The target is a LysR-family transcriptional regulator from Pseudomonadota.

Target sequence: MKPSLAELQTFVSIVRTGSFRAASVELEVSPPAVSLSLKQLEDRLGLKLINRSTRSMSLTEAGARLYEDLSPALSNIDHAVNNLAELRDRPAGTLRIAASRLAARLYMASLVHGFVRRYPEMKVELWADDNLTDLSEDNFDAGVRLGAIVDDRMVAIPVGPKARFVVVATPAYWHDHPVPSHPRDLLAHECVEFRFPTSRRPYQWMFRRGDEDISIEVNGSTIVNDMEVAAELVRNGLGVGYLLYDQVAEEIESGRLVMALESWLPPRAGHYLYYPSNRLVSRGFQAFKDFVREAAVE

Starting binder sequence: DRILEALERFVNFGIPLVDAEELKGKSDEEARKLVLKNFIEALSYYGEPIMSQKRLIERYKNSEIVKEVVEKARSQ

Co-folded model of the target and the binder:
Amino acid sequence: MKPSLAELQTFVSIVRTGSFRAASVELEVSPPAVSLSLKQLEDRLGLKLINRSTRSMSLTEAGARLYEDLSPALSNIDHAVNNLAELRDRPAGTLRIAASRLAARLYMASLVHGFVRRYPEMKVELWADDNLTDLSEDNFDAGVRLGAIVDDRMVAIPVGPKARFVVVATPAYWHDHPVPSHPRDLLAHECVEFRFPTSRRPYQWMFRRGDEDISIEVNGSTIVNDMEVAAELVRNGLGVGYLLYDQVAEEIESGRLVMALESWLPPRAGHYLYYPSNRLVSRGFQAFKDFVREAAVE
Amino acid sequence: DRILEALERFVNFGIPLVDAEELKGKSDEEARKLVLKNFIEALSYYGEPIMSQKRLIERYKNSEIVKEVVEKARSQ
Repeated sequence: MKPSLAELQTFVSIVRTGSFRAASVELEVSPPAVSLSLKQLEDRLGLKLINRSTRSMSLTEAGARLYEDLSPALSNIDHAVNNLAELRDRPAGTLRIAASRLAARLYMASLVHGFVRRYPEMKVELWADDNLTDLSEDNFDAGVRLGAIVDDRMVAIPVGPKARFVVVATPAYWHDHPVPSHPRDLLAHECVEFRFPTSRRPYQWMFRRGDEDISIEVNGSTIVNDMEVAAELVRNGLGVGYLLYDQVAEEIESGRLVMALESWLPPRAGHYLYYPSNRLVSRGFQAFKDFVREAAVE
Repeated sequence: DRILEALERFVNFGIPLVDAEELKGKSDEEARKLVLKNFIEALSYYGEPIMSQKRLIERYKNSEIVKEVVEKARSQ
């Protein structure tokens, strides 16, 4: 019998935006749902509020009076709720973070664990995907990937250490095959080949010493599209891998995997959290940014 | 320009970004976008500086080096 708040909000949205389609977008409902809601409101009141023609819409006298009184009332409701947010000490809500699969496992899982322990009212969606192309179309607050973003409309904050790539194999593999002294020696080795998931192009093993940059297209009996699968095959003794140190740190430190070509693998730019510089940030995202910066310092 | 420098390194190393079969039936604009799409994927794994995929494609799709990559792939 009484109008619902949702029906009143629908009416105000139609008037403010000037169209049923625009109101449907604002309210995140279908255009038929907007029309039905208005009709239900008019039926409850026993009055037409909006006149429609094939080319225009206009307010009736009743509609104009209702809008004049209702618009500031709904604004006051919003202000009352929003003003309470200033009293909160604690960030709350959901953050949506997209990360490359390696970054998600190696660095973000630990960060997120620490973050939600410190901010127990926060939820974090961590989406592991190597195709991180447009944060806004997928409604992500931030992304994480290897390498710094040079787009002047993006902010980039370091996550984790500089990237340390390693060439590794089991001791048994090295016993049976001479340890390479130069990147080109890898052409004579059984290597676990990685191919990019989308393009299917072979990953080139990159080496740098001084001013020398060398790219090697390796050979082997196994091709994978996932760096974690590559690491597992290397752990099992299938051949030589080109991996991030942090994937196999325990095996290297225990001697179950042995590095080669270390002088050709200086540290490189690591992973970064990136987000648009012009975006209004929530208190939750601000807390996350500060947490990430705190973890990276010293 | 660090993006152009990275593209030049890929070309100089002989790193293939496309081949003739992939380009079969594609317009020149489609071919150039594919080159950049594959380049962007590779950059994400090599840790080179990048910008958003959409901006990178729009900024560099008409660069001479991308046109040359397409031309060379089609001549194979």

However plausible they seem, all structures and binding effects reported here are computed predictions, not measurements.

## Trial 1: E41P

E41P is flagged for a predicted loss of affinity. In the starting design, binder E41, in helix 2, rests against target F196 and T198 and hydrogen-bonds to the backbone and side chains of T198 and S199. With proline, the binder cannot be placed reliably on the target. Proline cannot reproduce those side-chain bonds and tends to distort helices, and either effect could account for the result.

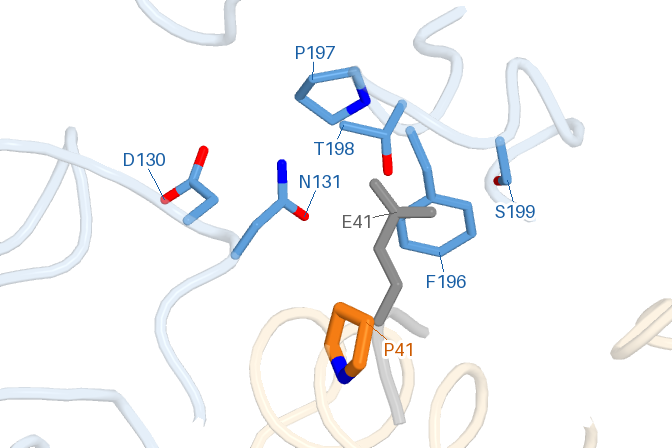
E41P beside target F196, T198 and S199, with the old side chain in gray, the new one in orange and target residues in blue. These views use one predicted model apiece and draw its polar contacts as dashes; the text follows the consensus of the predictions, so the two can differ.

## Trial 2: R2W, N38H and E41L

Consider R2W, N38H and E41L, which together are predicted to hurt binding severely. Binder R2, in helix 1, has no persistent target contact beforehand, while N38 lies against target S199 beside the E41 hydrogen bonds. The variant's binding mode is uncertain. Leucine suits a helix but, like proline, has no polar side chain for target T198 and S199. That is a plausible cause, although the other mutations may contribute.

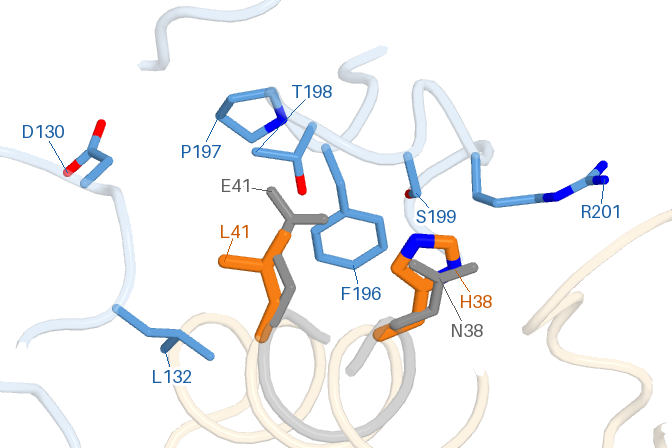
E41L and N38H near target F196, T198, S199 and R201.

## Trial 3: P49V

The P49V variant's affinity is estimated to be close to that of the running best. Binder P49, in the loop after helix 2, contacts target V150, whereas valine contacts I149. Binder S44 and I50 also come to touch target L132 and Y274, respectively. One small nonpolar contact seems to replace another, and the starting design remains the running best.

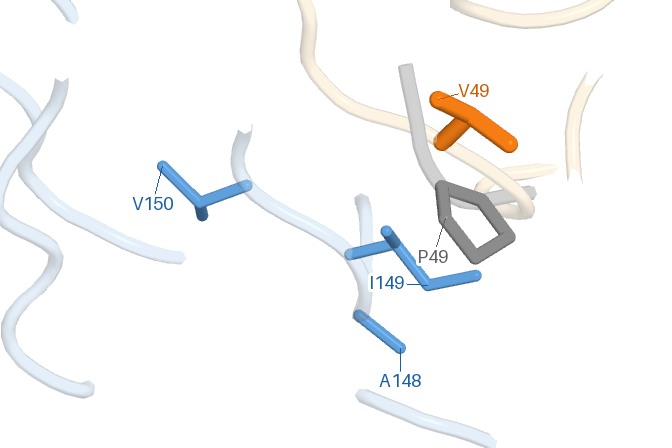
P49V beside target A148, I149 and V150.

## Trial 4: A42K, Y46H and R55Q

The combination of A42K, Y46H and R55Q is flagged for a large predicted loss of affinity. Before mutation, binder A42 sits against target F196, Y46 lies across F196, Y203, Q204 and M206, and R55 forms salt bridges with D151 and D152. No dependable complex emerges afterward. A long, charged lysine may fit poorly against F196, and glutamine cannot form salt bridges, but no single mutation can be blamed.

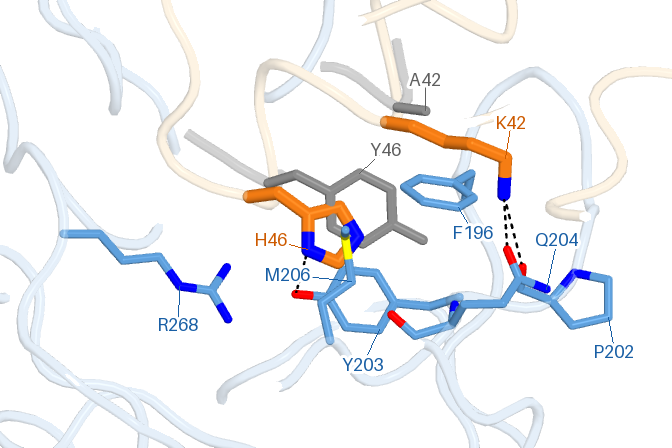
Y46H and A42K near target F196, Y203, Q204 and M206.

## Trial 5: P16L

P16L is predicted to help binding. Binder P16, in the loop after helix 1, only grazes target R201, and leucine makes no lasting contact, so the site itself does not explain the gain. Elsewhere, binder I3 meets target V150, and binder R9 forms a salt bridge with target D213 while approaching the like-charged R208. Removing proline may let helix 1 settle differently. P16L is carried forward.

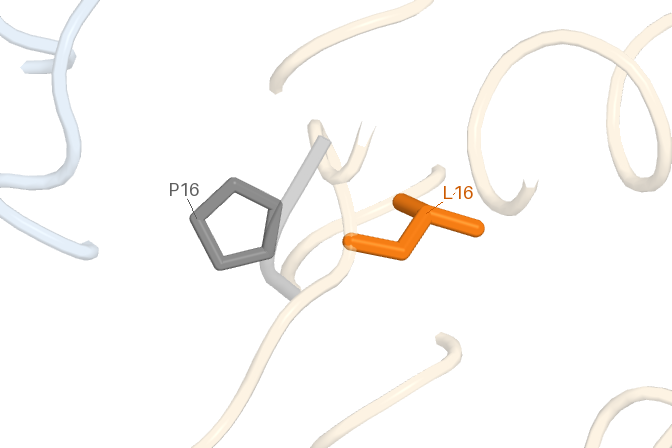
P16L, with the old binder laid onto the new pose and no target residue close enough to be drawn.

## Trial 6: R55K

The R55K variant's estimated affinity is about equal to that of the running best. Binder R55, in helix 3, pairs with target D151 and D152 but lies near the positive R153. Lysine keeps the D151 salt bridge and gives up both the D152 bridge and the close approach to R153, changes that may offset each other. Backbone hydrogen bonds from binder L43 and Y46 also disappear, while binder I50 gains contact with target I149. The mutation is not retained.

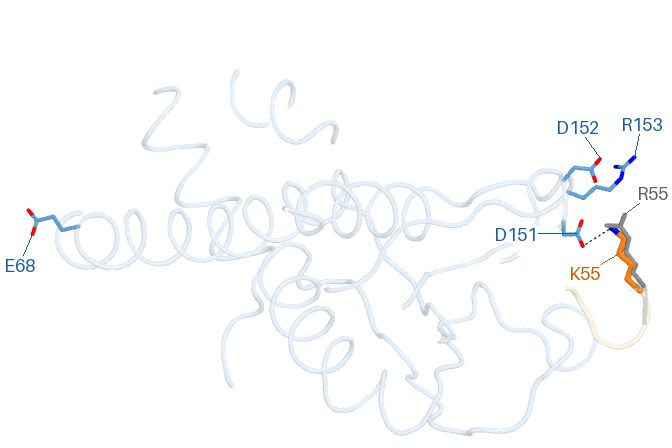
R55K near target D151, D152 and R153.

## Trial 7: P49I

P49I is flagged for a predicted drop in affinity. Like valine, isoleucine contacts target I149 instead of V150. Here, however, binder I50 loses its backbone pairing with target V150, and binder L43 and Y46 lose backbone hydrogen bonds to target R145 and R268. New links from binder S44 to target R145 and binder K54 to target E137 apparently do not compensate. The slightly larger side chain may displace the loop, and proline stays.

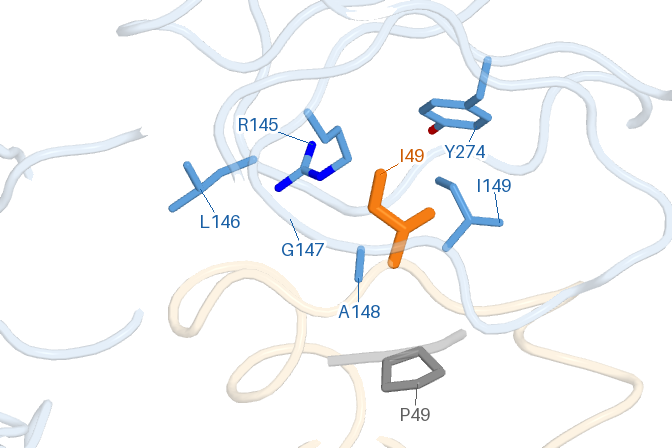
P49I near target R145, A148 and I149, with the old binder laid onto the new pose.

## Trial 8: Y46Q

Next is Y46Q, which is expected to strengthen binding. Binder Y46, just past helix 2, contacts target F196, Y203 and M206, and hydrogen-bonds to the Q204 backbone and, through its own backbone, to R268. Glutamine gives up F196, keeps the rest and adds a side-chain hydrogen bond to R268. Binder Y45 gains a backbone hydrogen bond to target Y203, while L43 loses its bond to target R145. A slimmer amide seems to suit this partly polar site better than a ring. Y46Q joins P16L in the running best.

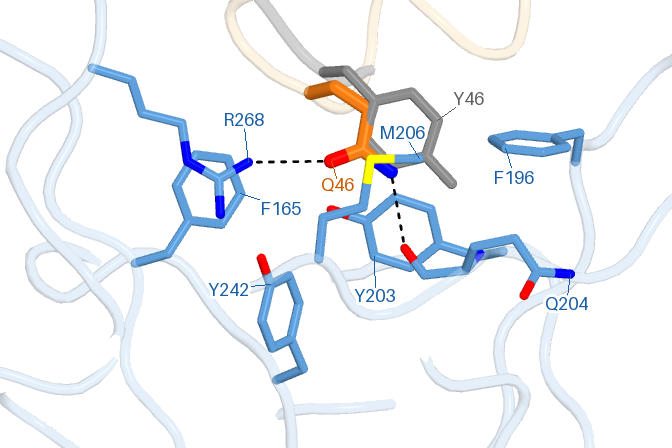
Y46Q among target F196, Y203, Q204, M206 and R268.

## Trial 9: F13Q, E22K and K54I

With F13Q, E22K and K54I, affinity is estimated to be far below that of the running best. Binder F13, in helix 1, covers target M206 and the strand from D213 to S215, whereas glutamine contacts only S215. E22K removes a salt bridge to target R201. K54I trades a bridge to target E137 for contacts with target L59 and Y67. The binder shifts, and its R9 and F10 lose their partners. Lost aromatic coverage and lost charge pairs could both matter, but their effects cannot be separated.

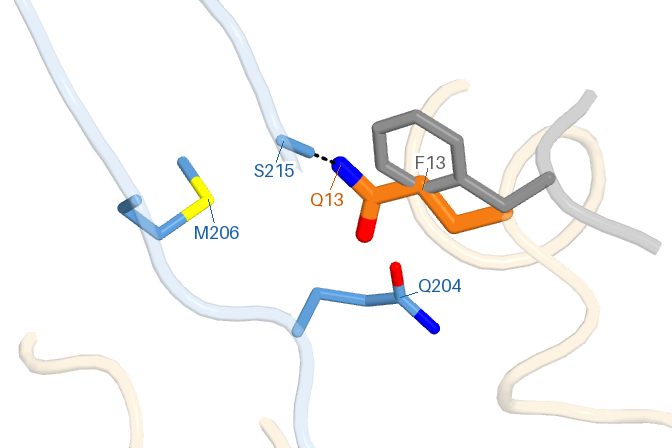
F13Q near target Q204, M206 and S215, with the old binder laid onto the new pose.

## Trial 10: A42D

A42D is flagged for a steep fall in predicted affinity. Aspartate, like the alanine it replaces in binder helix 2, sits against target F196. Binder F10 loses contact with target M206, while S44 gains a hydrogen bond to target R145. Pressing a carboxylate against a nonpolar ring probably costs hydration without supplying a charge partner. The earlier variant containing A42K is consistent with a preference for a small, uncharged residue here.

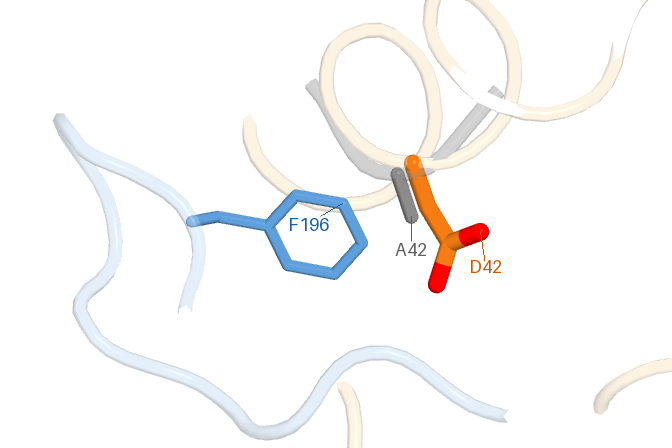
A42D beside target F196.

## Trial 11: F13Y, L17D and M51F

Taken together, F13Y, L17D and M51F are predicted to weaken binding greatly. Tyrosine at binder position 13 adds a hydrogen bond to the target D213 backbone but loses I214. In the binder's loops, D17 forms a backbone hydrogen bond to target R201, which leucine only brushes, and F51 contacts target D151 in place of methionine's light touch on V150. Meanwhile, salt bridges from binder R9 to target D213 and binder D19 to target R201 vanish, as does binder I3's contact with V150. These losses may outweigh the gains, though the responsible mutation is unknown.

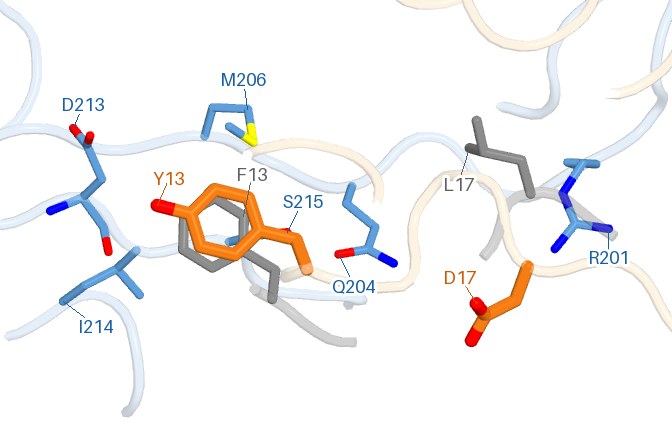
F13Y and L17D near target R201, M206, D213, I214 and S215.

## Trial 12: P49F

The P49F variant's affinity is estimated to be much lower than that of the running best. Phenylalanine also moves the contact from target V150 to I149. Binder I50 and M51 gain contacts nearby, but binder R9, F10 and Q46 lose interactions with target D213, M206 and R268, respectively. Although the backgrounds differ, the predicted penalty grows from valine through isoleucine to phenylalanine, suggesting that bulk here unsettles the wider interface.

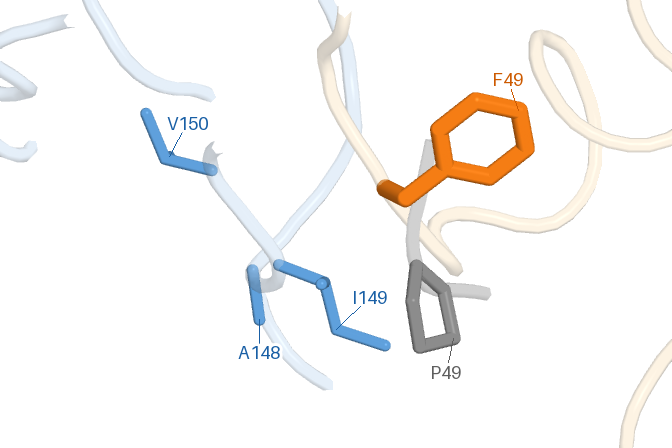
P49F beside target A148, I149 and V150.

## Trial 13: I50S

I50S is flagged for a major predicted loss of affinity. Binder I50 lies against target R145 and I149 while its backbone pairs with A148 and V150. Serine preserves that pairing and hydrogen-bonds to R145, but loses the nonpolar contacts. Binder R9 and F10 again lose target D213 and M206, despite new contacts from L16 and M51. A small hydroxyl side chain appears to be a poor substitute for hydrophobic bulk at this site.

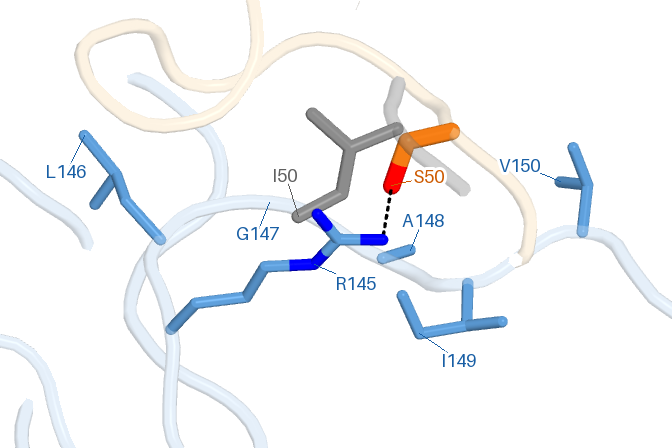
I50S beside target R145, A148, I149 and V150.

## Trial 14: R2P, F10Y and S52T

Now consider R2P, F10Y and S52T, which jointly improve predicted binding. In binder helix 1, proline touches target V150 more lightly than R2 does, and Y10 keeps the phenylalanine's contact with target M206. Loop residue T52 skims target M154 and Y274, where serine has no persistent contact. Binder E58 gains a salt bridge with target R153. That bridge may help, as may proline's tolerance for the start of a helix, but no mutation can be credited alone. All three are carried forward.

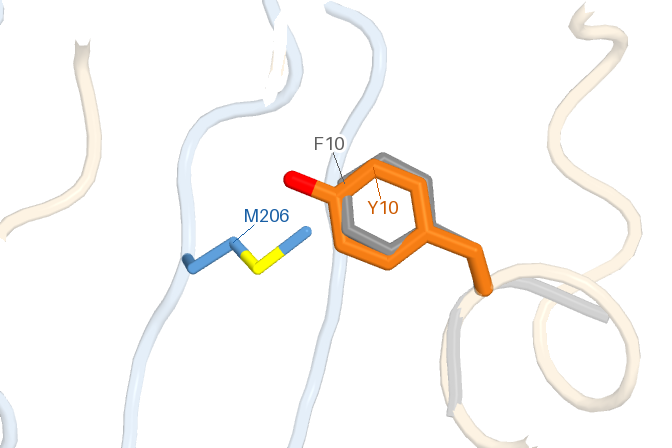
F10Y beside target M206.

## Trial 15: M51W

The M51W variant's estimated affinity falls well below that of the running best. Binder M51 makes only a glancing contact with target V150, whereas tryptophan lies against V150 and D151 and hydrogen-bonds to the V150 backbone. However, binder L17, I50 and E58 lose interactions with target R201, G147 and R153, respectively. The large ring may gain local contact at the expense of the overall fit, which would also agree with the variant containing M51F. Methionine is kept.

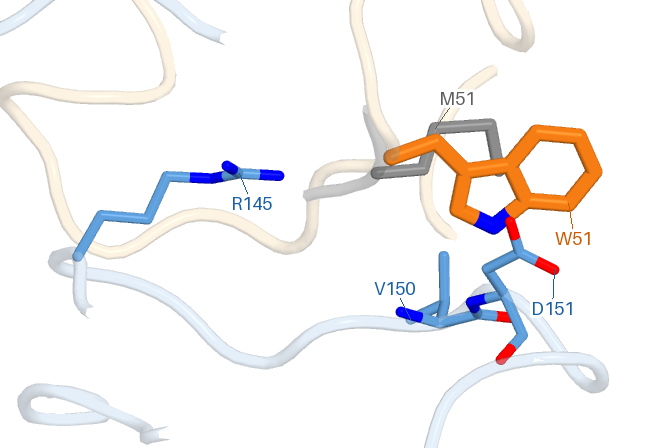
M51W near target R145, V150 and D151.

## The final design

The overall best comes from trial 14 and carries R2P, F10Y, P16L, Y46Q and S52T. It is predicted to bind far better than the starting design, with a confidently modelled interface.

Final binder sequence: DPILEALERYVNFGILLVDAEELKGKSDEEARKLVLKNFIEALSYQGEPIMTQKRLIERYKNSEIVKEVVEKARSQ

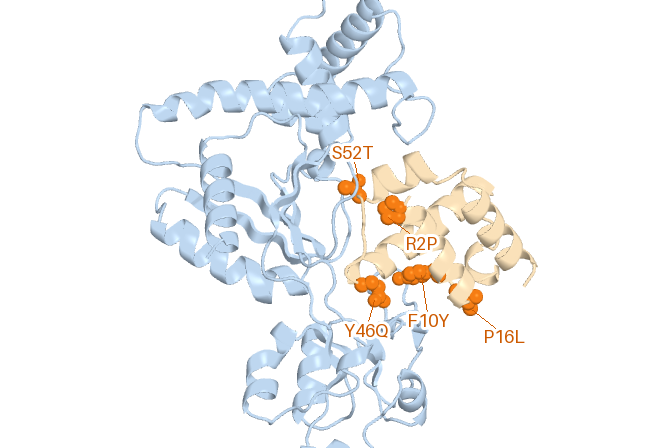
The whole final complex, with the target in pale blue, the binder in pale orange and side chains that differ from the start as orange spheres.

## What the predictions favor

At the target's F196–S199 loop, the predictions favor glutamate at binder position 41 for hydrogen bonding and a small, uncharged residue at 42. Binder Y45 lies against target D130, F194, F196, P197 and Y203, though it is never mutated. At position 46, glutamine is preferred to tyrosine, reaching target Q204 and R268.

Along target A148–V150, the favored arrangement is a compact proline or valine at binder position 49 and a hydrophobic residue at 50, with its backbone pairing intact. Aromatic binder residues 10 and 13 cover target M206, although the preference for F13 rests on combined mutations. Leucine is favored over proline at 16, apparently indirectly.

Salt bridges complete the modelled interface: binder R9 with target D213, D19 and E22 with R201, E48 with R208, R55 with D151, and E58 with R153. Lysine also serves at 55. The predictions argue against removing the polar side chain at 41, placing charge at 42, adding bulk at 49 or 51, or making 50 small and polar. A new local hydrogen bond does not by itself bring a predicted gain when established contacts are lost.